# Mutating a nanobody against a nuclear transport factor 2 family protein

The target is a nuclear transport factor 2 family protein from Rhabdothermincola.

Target sequence, possibly a single domain: MSGPDALARRAAQRYVDAVNDADGERLLALFDEHATLLHPTGRYEGHASIRRFYEEIVFAGRARLRPGRLVAEDRTAMLEFFATSPLADADAAPLRTLDVFTVDGNGAITELVVYYL

Starting nanobody, numbered sequentially along its chain: QVQLQESGGGLVQPGGSLRLSCSASGSLSNMILVGWYRQALGKQRELVANIILGIFILYIDSVKGRFTISRDNAKNMVYLQMNSLKPEDTAVYFCNALPRANSRTGPPQRYWGQGTQVTVSS

This is the structural model for those sequences.
Amino acid sequence: MSGPDALARRAAQRYVDAVNDADGERLLALFDEHATLLHPTGRYEGHASIRRFYEEIVFAGRARLRPGRLVAEDRTAMLEFFATSPLADADAAPLRTLDVFTVDGNGAITELVVYYL
Amino acid sequence: QVQLQESGGGLVQPGGSLRLSCSASGSLSNMILVGWYRQALGKQRELVANIILGIFILYIDSVKGRFTISRDNAKNMVYLQMNSLKPEDTAVYFCNALPRANSRTGPPQRYWGQGTQVTVSS
């Protein structure tokens, strides 16, 4: 696959890997410098704001993402995942989410929208 | 604008218990994340416990099984029950909340309390 949907699909896959590796620098490198993260808590604009979101919530919580369905068309990818953490109780149900990735022509994420079930 | 105020800190012997309380000036039911952080002298602030989306509860390994986070939305209170306290639990404890944004168009607004000191020493 070598079209725009392949760029979006690859960005989503690399995102999951970077989060699961807790590699903040590799994660941020996936985002365009002016990218936005739209989360139920608000709009995180640019690398500094996005870094704070991941450091203070995702990495502090030691999130572990198990990917589900991934669909991509044009420069958009939609990825289900189930978020767990070793810091949660062993019987805690995972947080179910849908992430919608938009990429530019170079495959950099320009927008990430996060929905929770 | 939400304001958070912690109470219930103090001096306690190892093995003892304390219950921290955090009162909010606004509705906690609108919070995506509520939790407790702590900062020991000379250390960085670290997570202790979070409630995410009202249902997903996290504890760091060093407190799991000893600490219990809970909340009472009707009273706009968050609690941290701390049992089997150890000297390494000595720190200033901060209540923290991150609300649901109205439309996802404005910046996130994370609120912090002023902190309450917990000291565990023999």
């Amino acid at each position: 696959m070598s079209g725009p949907d392949a760029l979006a699909r690859r960005a989503a896959q690399r995102y999951v890997d970077a989060v699961n590796d807790a590699d903040g620098e590799r994660l941020l490198a996936l985002f365009d410098e002016h990218a936005t993260l739209l989360h139920p808590t608000g709009r995180y604009e640019g690398h500094a704001s996005i870094r704070r979101f991941y450091e203070e919530i995702v990495f502090a919580g030691r999130a572990r993402l198990r990917p589900g369905r991934l669909v991509a068309e044009d420069r958009t990818a939609m990825l289900e995942f189930f978020a767990t953490s070793p810091l949660a109780d062993a019987d805690a149900a995972p947080l179910r989410t849908l992430d919608v990735f938009t990429v530019d022509g170079n495959g950099a994420i320009t927008e990430l929208v996060v929905y929770y079930l | 604008q939400v304001q958070l105020q912690e109470s219930g800190g103090g001096l306690v012997q190892p093995g003892g218990s304390l219950r921290l309380s955090c009162s909010a000036s606004g509705s906690l039911s609108n919070m995506i994340l509520v939790g407790w952080y702590r900062q020991a002298l000379g250390k960085q602030r670290e997570l202790v416990a979070n409630i995410i989306l009202g249902i997903f509860i996290l504890y760091i390994d060093s407190v799991k099984g000893r600490f219990t986070i809970s909340r009472d939305n009707a009273k706009n209170m968050v609690y941290l029950q701390m049992n089997s306290l150890k000297p390494e639990d000595t720190a200033v404890y901060f209540c923290n909340a991150l609300p649901r944004a109205n439309s996802r168009t404005g910046p996130p607004q994370r609120y912090w309390g002023q902190g309450t000191q917990v000291t565990v020493s023999s």

All structures and binding effects here are computed, and none has been tested by experiment.

## I55R

What happens when I55R puts a charge into the binder's CDR2?

Result: The mutant ranks better and becomes the working design. The isoleucine has no consistent partner, while arginine just reaches target L95 and L117. Its length may help, although the contact is light and binder K64 stops resting against target L87.

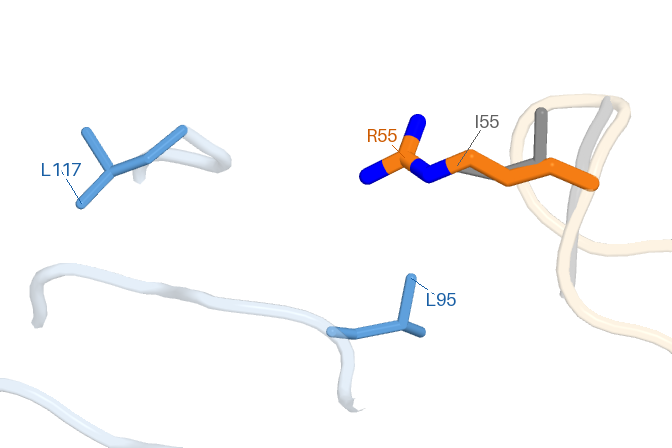
I55R near target L95 and L117, with the old side chain gray, the new one orange and target residues blue. These views use one predicted model apiece and draw its polar contacts as dashes; the text counts only contacts that most of the models share.

## L53M and Y59M

How do two methionines fare in CDR2?

Result: The pair is predicted to be strongly deleterious and is dropped. In the working design, binder L53 lies against target Y116, and binder Y59 shares a backbone hydrogen bond with target L87. The mutant cannot be placed reliably, so the cause stays unresolved.

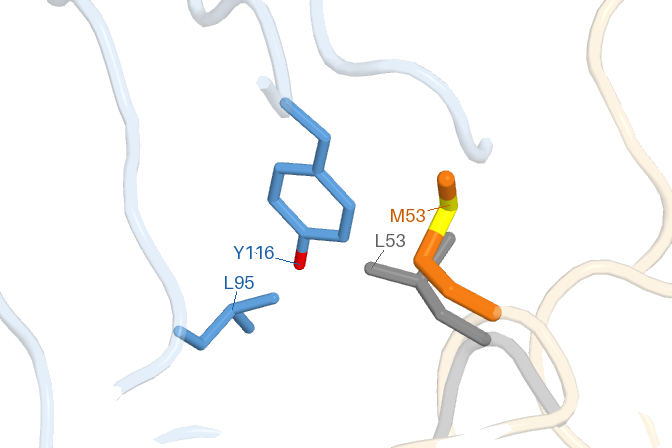
L53M beside target L95 and Y116.

## I32V and L53F

What follows from shrinking CDR1 position 32 while enlarging CDR2 position 53?

Result: The mutant ranks far worse, with no dependable binding geometry, and is discarded. Valine might cover target P40 and T41 less fully than isoleucine does, or phenylalanine might crowd target Y116.

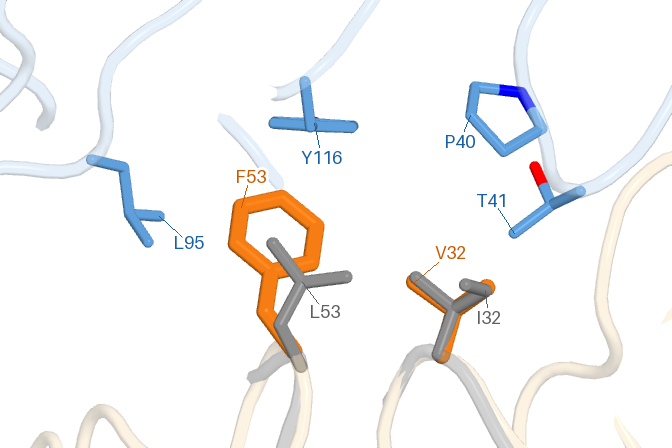
I32V and L53F laid onto the working design's pose, with target P40, T41, L95 and Y116.

## L58G and L98R

Can glycine in CDR2 and arginine in CDR3 replace two leucines?

Result: The mutant is predicted to bind much worse and is set aside. Binder L58 normally covers target G61, L87 and A88, while binder L98 meets target T41. Giving up either nonpolar side chain could be costly, but the mutant's placement is too uncertain to tell.

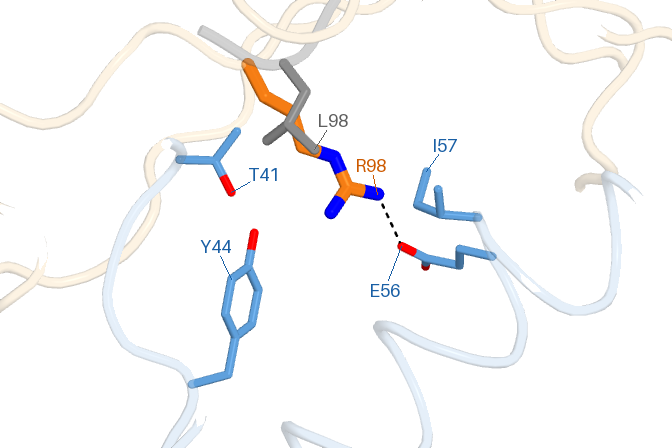
L98R near target T41, Y44, E56 and I57.

## A101Y

What does a tyrosine do at CDR3 position 101?

Result: A101Y is computed to be highly unfavorable, so alanine stays. Tyrosine keeps the backbone hydrogen bond to target P40 and extends contact from T41 to G42 and R43. Binder K64 also regains target L87. However, binder G106 loses its backbone hydrogen bond to target R43, suggesting that the ring disturbs the loop.

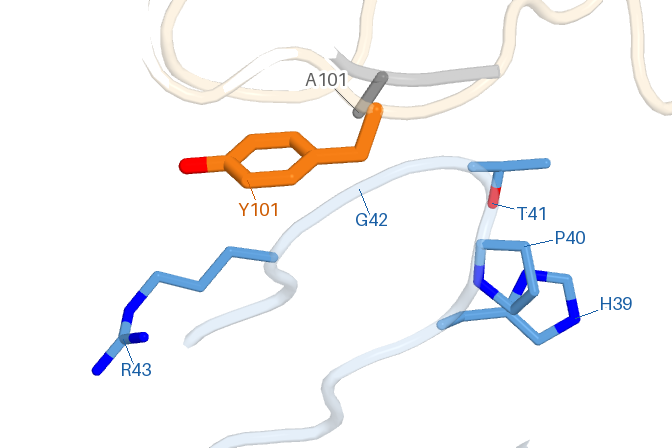
A101Y along target H39 through R43.

## R55G and L98A

What is the effect of trimming side chains in both CDR2 and CDR3?

Result: These mutations are predicted to destabilize the complex greatly, and neither is kept. Glycine gives up arginine's reach to target L95 and L117, and alanine only grazes target T41, where leucine sits snugly. Binder L33 and L53 pick up target T41 and L95, respectively, apparently without compensating.

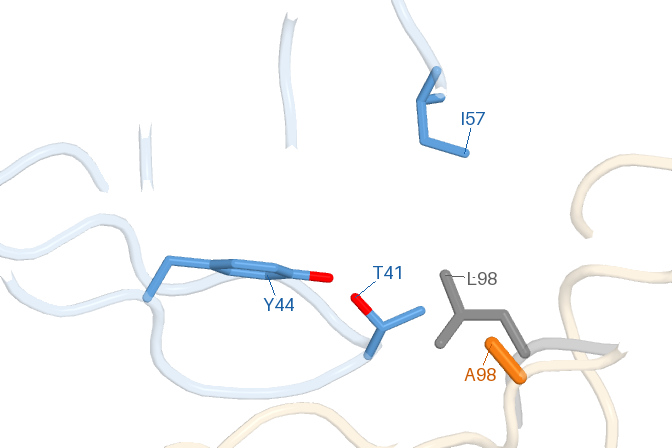
L98A near target T41, Y44 and I57.

## Y59E and P99W

How does the binder respond to glutamate in CDR2 plus tryptophan in CDR3?

Result: The mutant ranks far below the working design and is dropped. Its position on the target is uncertain. Glutamate could be repelled by nearby target D89, while tryptophan replaces a loop-restraining proline that brushes target P40 and T41.

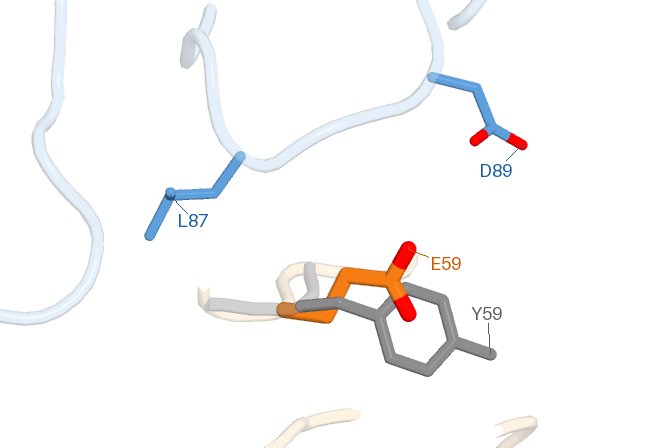
Y59E laid onto the working design's pose, near target L87 and D89.

## I32Q and A101L

What if CDR1 gains a polar side chain and CDR3 a larger nonpolar one?

Result: The combination is predicted to be very deleterious and is discarded. Both original residues meet the target's P40–T41 loop, which might suit neither glutamine's amide nor leucine's bulk. Without a trustworthy model of the complex, this remains conjecture.

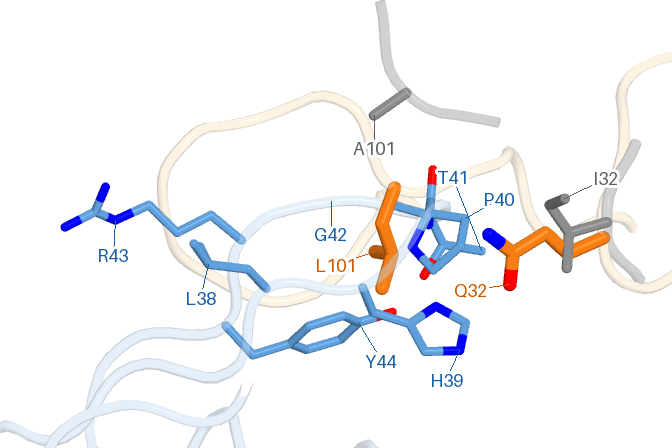
I32Q and A101L laid onto the working design's pose, beside target L38 through Y44.

## Y59R

How does arginine compare with tyrosine at CDR2 position 59?

Result: Y59R is predicted to stabilize the complex and joins the working design. Arginine preserves the backbone hydrogen bond to target L87 and adds a salt bridge to target D89, while binder K64 settles against L87 again. The charge pairing probably explains the gain.

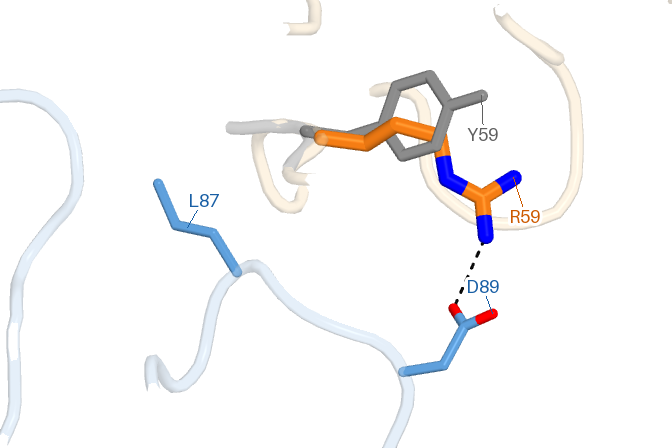
Y59R beside target L87 and D89.

## A101R and G106E

What comes of adding opposite charges to CDR3?

Result: The mutant is predicted to bind better, and both mutations are carried forward. Binder positions 101 and 106 retain their backbone hydrogen bonds to target P40 and R43, respectively. Arginine extends contact from target T41 to G42, while binder S103 gains target L38 and H39, and binder R104 gains L38. The loop seems better seated, though neither mutation can be credited alone.

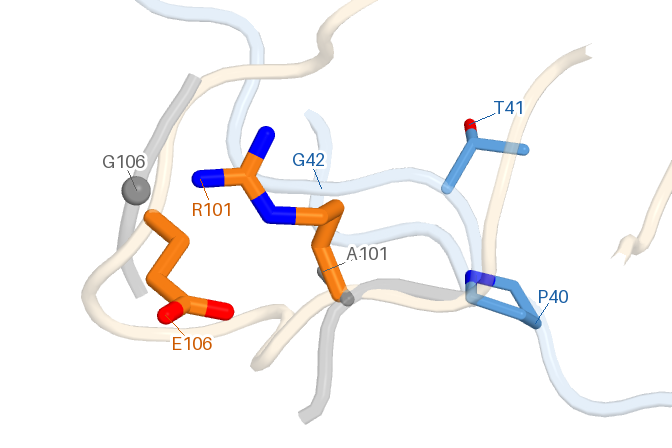
A101R and G106E, with target P40, T41 and G42.

## P108L

Can leucine stand in for the proline at CDR3 position 108?

Result: P108L ranks worse, so proline remains. Leucine keeps target Y44 and also reaches R52 and E56, but binder R101 loses target T41, and binder S103 loses target L38 and H39. Proline's rigidity may hold the loop in a shape worth more than the added contacts.

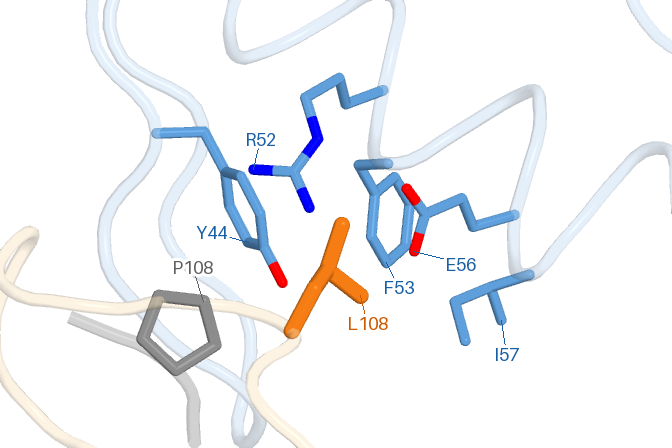
P108L with the old binder laid onto the new pose, near target Y44, R52 and E56.

## S103I and P107S

What do isoleucine and serine do at these CDR3 positions?

Result: The pair is predicted to be neutral and is not adopted. Isoleucine keeps serine's contacts with target L38 and H39 and adds P40. Binder position 107 skims target T41 through R43 either way. Binder R104 loses a backbone hydrogen bond to target R43, so gains and losses may cancel.

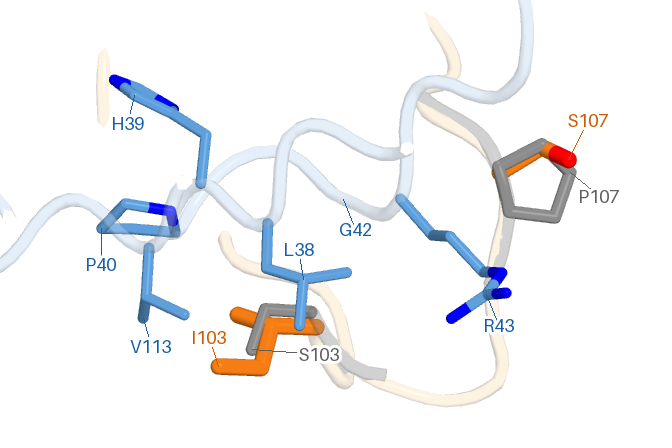
S103I and P107S near target L38, H39, P40, G42 and R43.

## R55Q and R101E

What happens when one arginine becomes uncharged and another acidic?

Result: The mutant is computed to be very unfavorable, and both arginines stay. In the working design, binder R55 now hydrogen-bonds to the backbone of target L117, which glutamine fails to do. Glutamate keeps the backbone bond to target P40 but loses T41 and G42. Binder S103 and R104 also release target L38, and S103 releases H39. Either mutation could account for the decline.

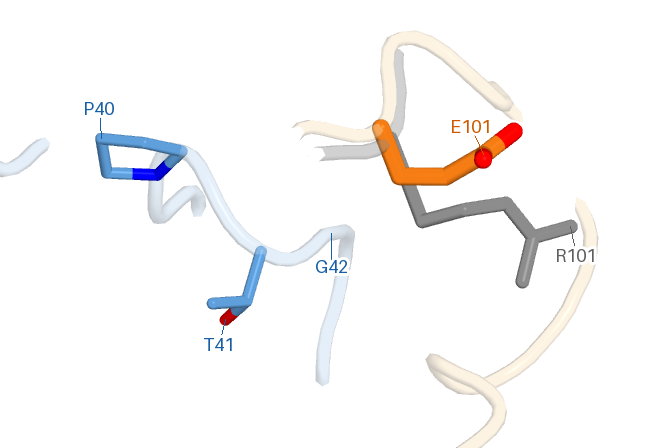
R101E beside target P40, T41 and G42.

## R104Y

How does tyrosine fare at CDR3 position 104?

Result: R104Y ranks about the same, leaving the working design unchanged. Tyrosine retains the contact with target L38 and the backbone hydrogen bond to target R43, but gives up a salt bridge to target E111. That charge pair appears dispensable.

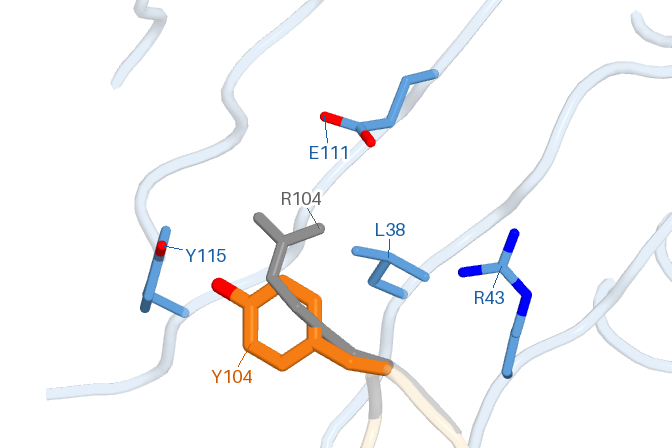
R104Y among target L38, R43, E111 and Y115.

## T105E

What does a negative charge do at CDR3 position 105?

Result: The mutation is predicted to be neutral, and threonine stays. Both side chains make only glancing contact with target R43. Glutamate forms no salt bridge with it, so a nearby opposite charge seems insufficient by itself.

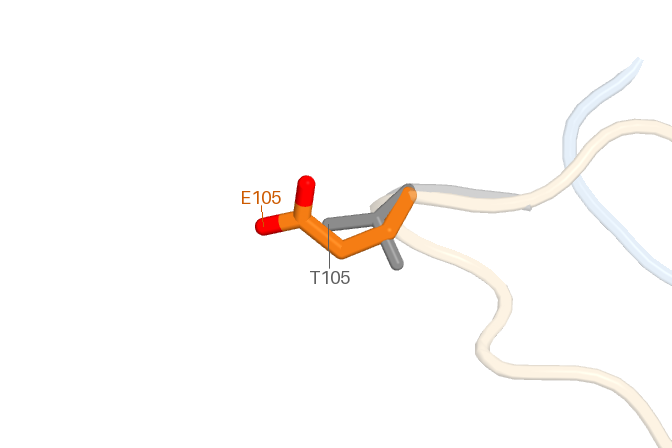
T105E, with no target residue close enough to be drawn.

## R101F

Can phenylalanine replace arginine at CDR3 position 101?

Result: The mutant is predicted to bind far worse, so arginine remains. Phenylalanine keeps the backbone bond to target P40 and the contact with G42, but loses T41. Binder S103 leaves target L38 and H39, and binder R104 loses its backbone bond to target R43. As with tyrosine here, a rigid ring seems to unsettle the loop, whereas flexible arginine is accommodated.

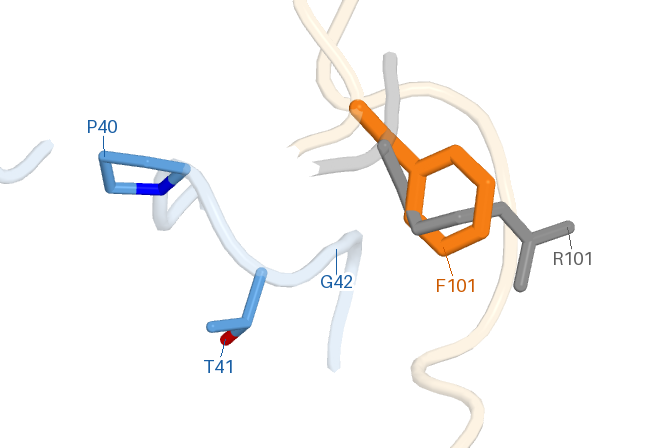
R101F beside target P40, T41 and G42.

## R104H

What is the effect of histidine at CDR3 position 104?

Result: The ranking is essentially unchanged, and R104H is not adopted. Histidine keeps the backbone bond to target R43 but loses both L38 and the salt bridge to E111, while binder F56 gains target S85. Together with R104Y, this suggests that the side chain here matters little.

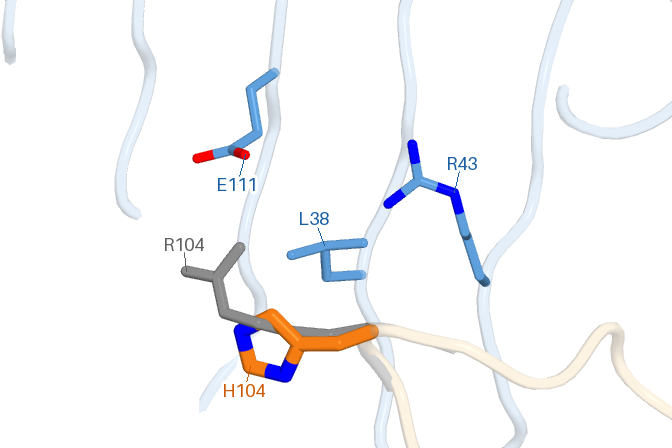
R104H near target L38, R43 and E111.

## P99L

How does leucine compare with proline at CDR3 position 99?

Result: P99L is predicted to destabilize the complex severely and is dropped. Proline's light touch on target P40 and T41 disappears, and the binder shifts. Binder L53 gains target P40, but binder I32 loses it, and binder F56 loses target T84 and A88. Proline probably serves mainly to shape the loop.

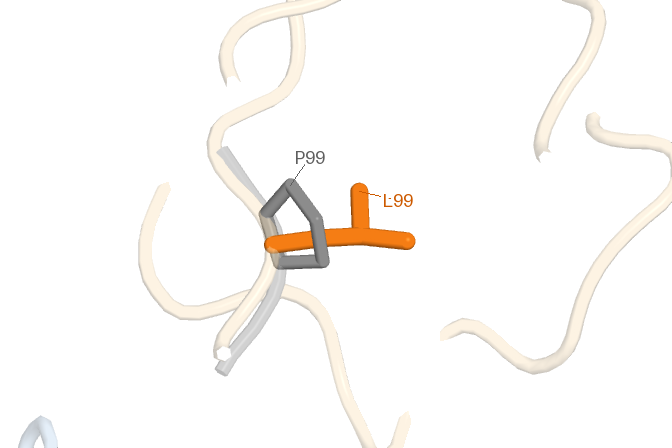
P99L with the old binder laid onto the new pose, and no target residue close enough to be drawn.

## The final design

The best design carries I55R, Y59R, A101R and G106E. It ranks far better than the start, and its interface is predicted with confidence.

Final sequence: QVQLQESGGGLVQPGGSLRLSCSASGSLSNMILVGWYRQALGKQRELVANIILGRFILRIDSVKGRFTISRDNAKNMVYLQMNSLKPEDTAVYFCNALPRRNSRTEPPQRYWGQGTQVTVSS

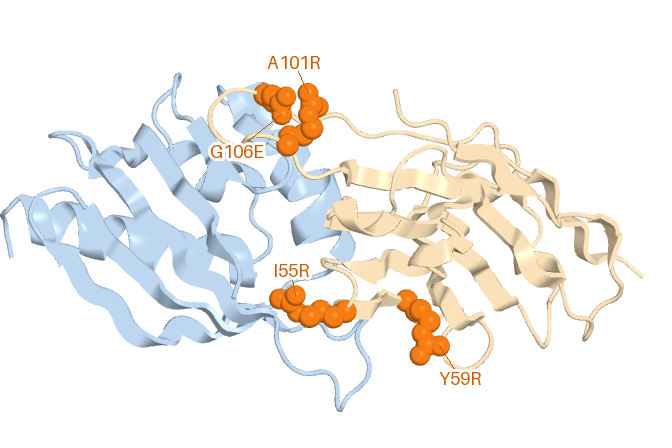
The final complex, with the target pale blue, the binder pale orange and side chains that differ from the start as orange spheres.

## What the target wants

The predictions favor a CDR3 that follows target L38 through Y44, with backbone hydrogen bonds from binder 101 to target P40 and from binder 106 to target R43. Arginine at 101 and glutamate at 106 are favored as a pair, with prolines at 99 and 108 apparently maintaining the loop's shape.

In CDR2, they favor arginine at 55, reaching the backbone of target L117, and at 59, pairing with target D89. Binder D61 and R110 form further modeled salt bridges to target R62 and E56, though neither is varied.

Nonpolar side chains supply much of the remaining modeled interface: binder I32 and L98 at the target's P40–T41 loop, L33 at target I57, L53 at target Y116, and F56 and L58 around target A88. Positions 32, 53, 58 and 98 change only in double mutants, so their individual needs remain uncertain. Binder 104 and 105 appear tolerant, as do 103 and 107 when changed together.

The predictions argue against aromatic rings at binder 101, leucine at 99 or 108, and extra local contact that comes at the cost of the rest of CDR3's fit.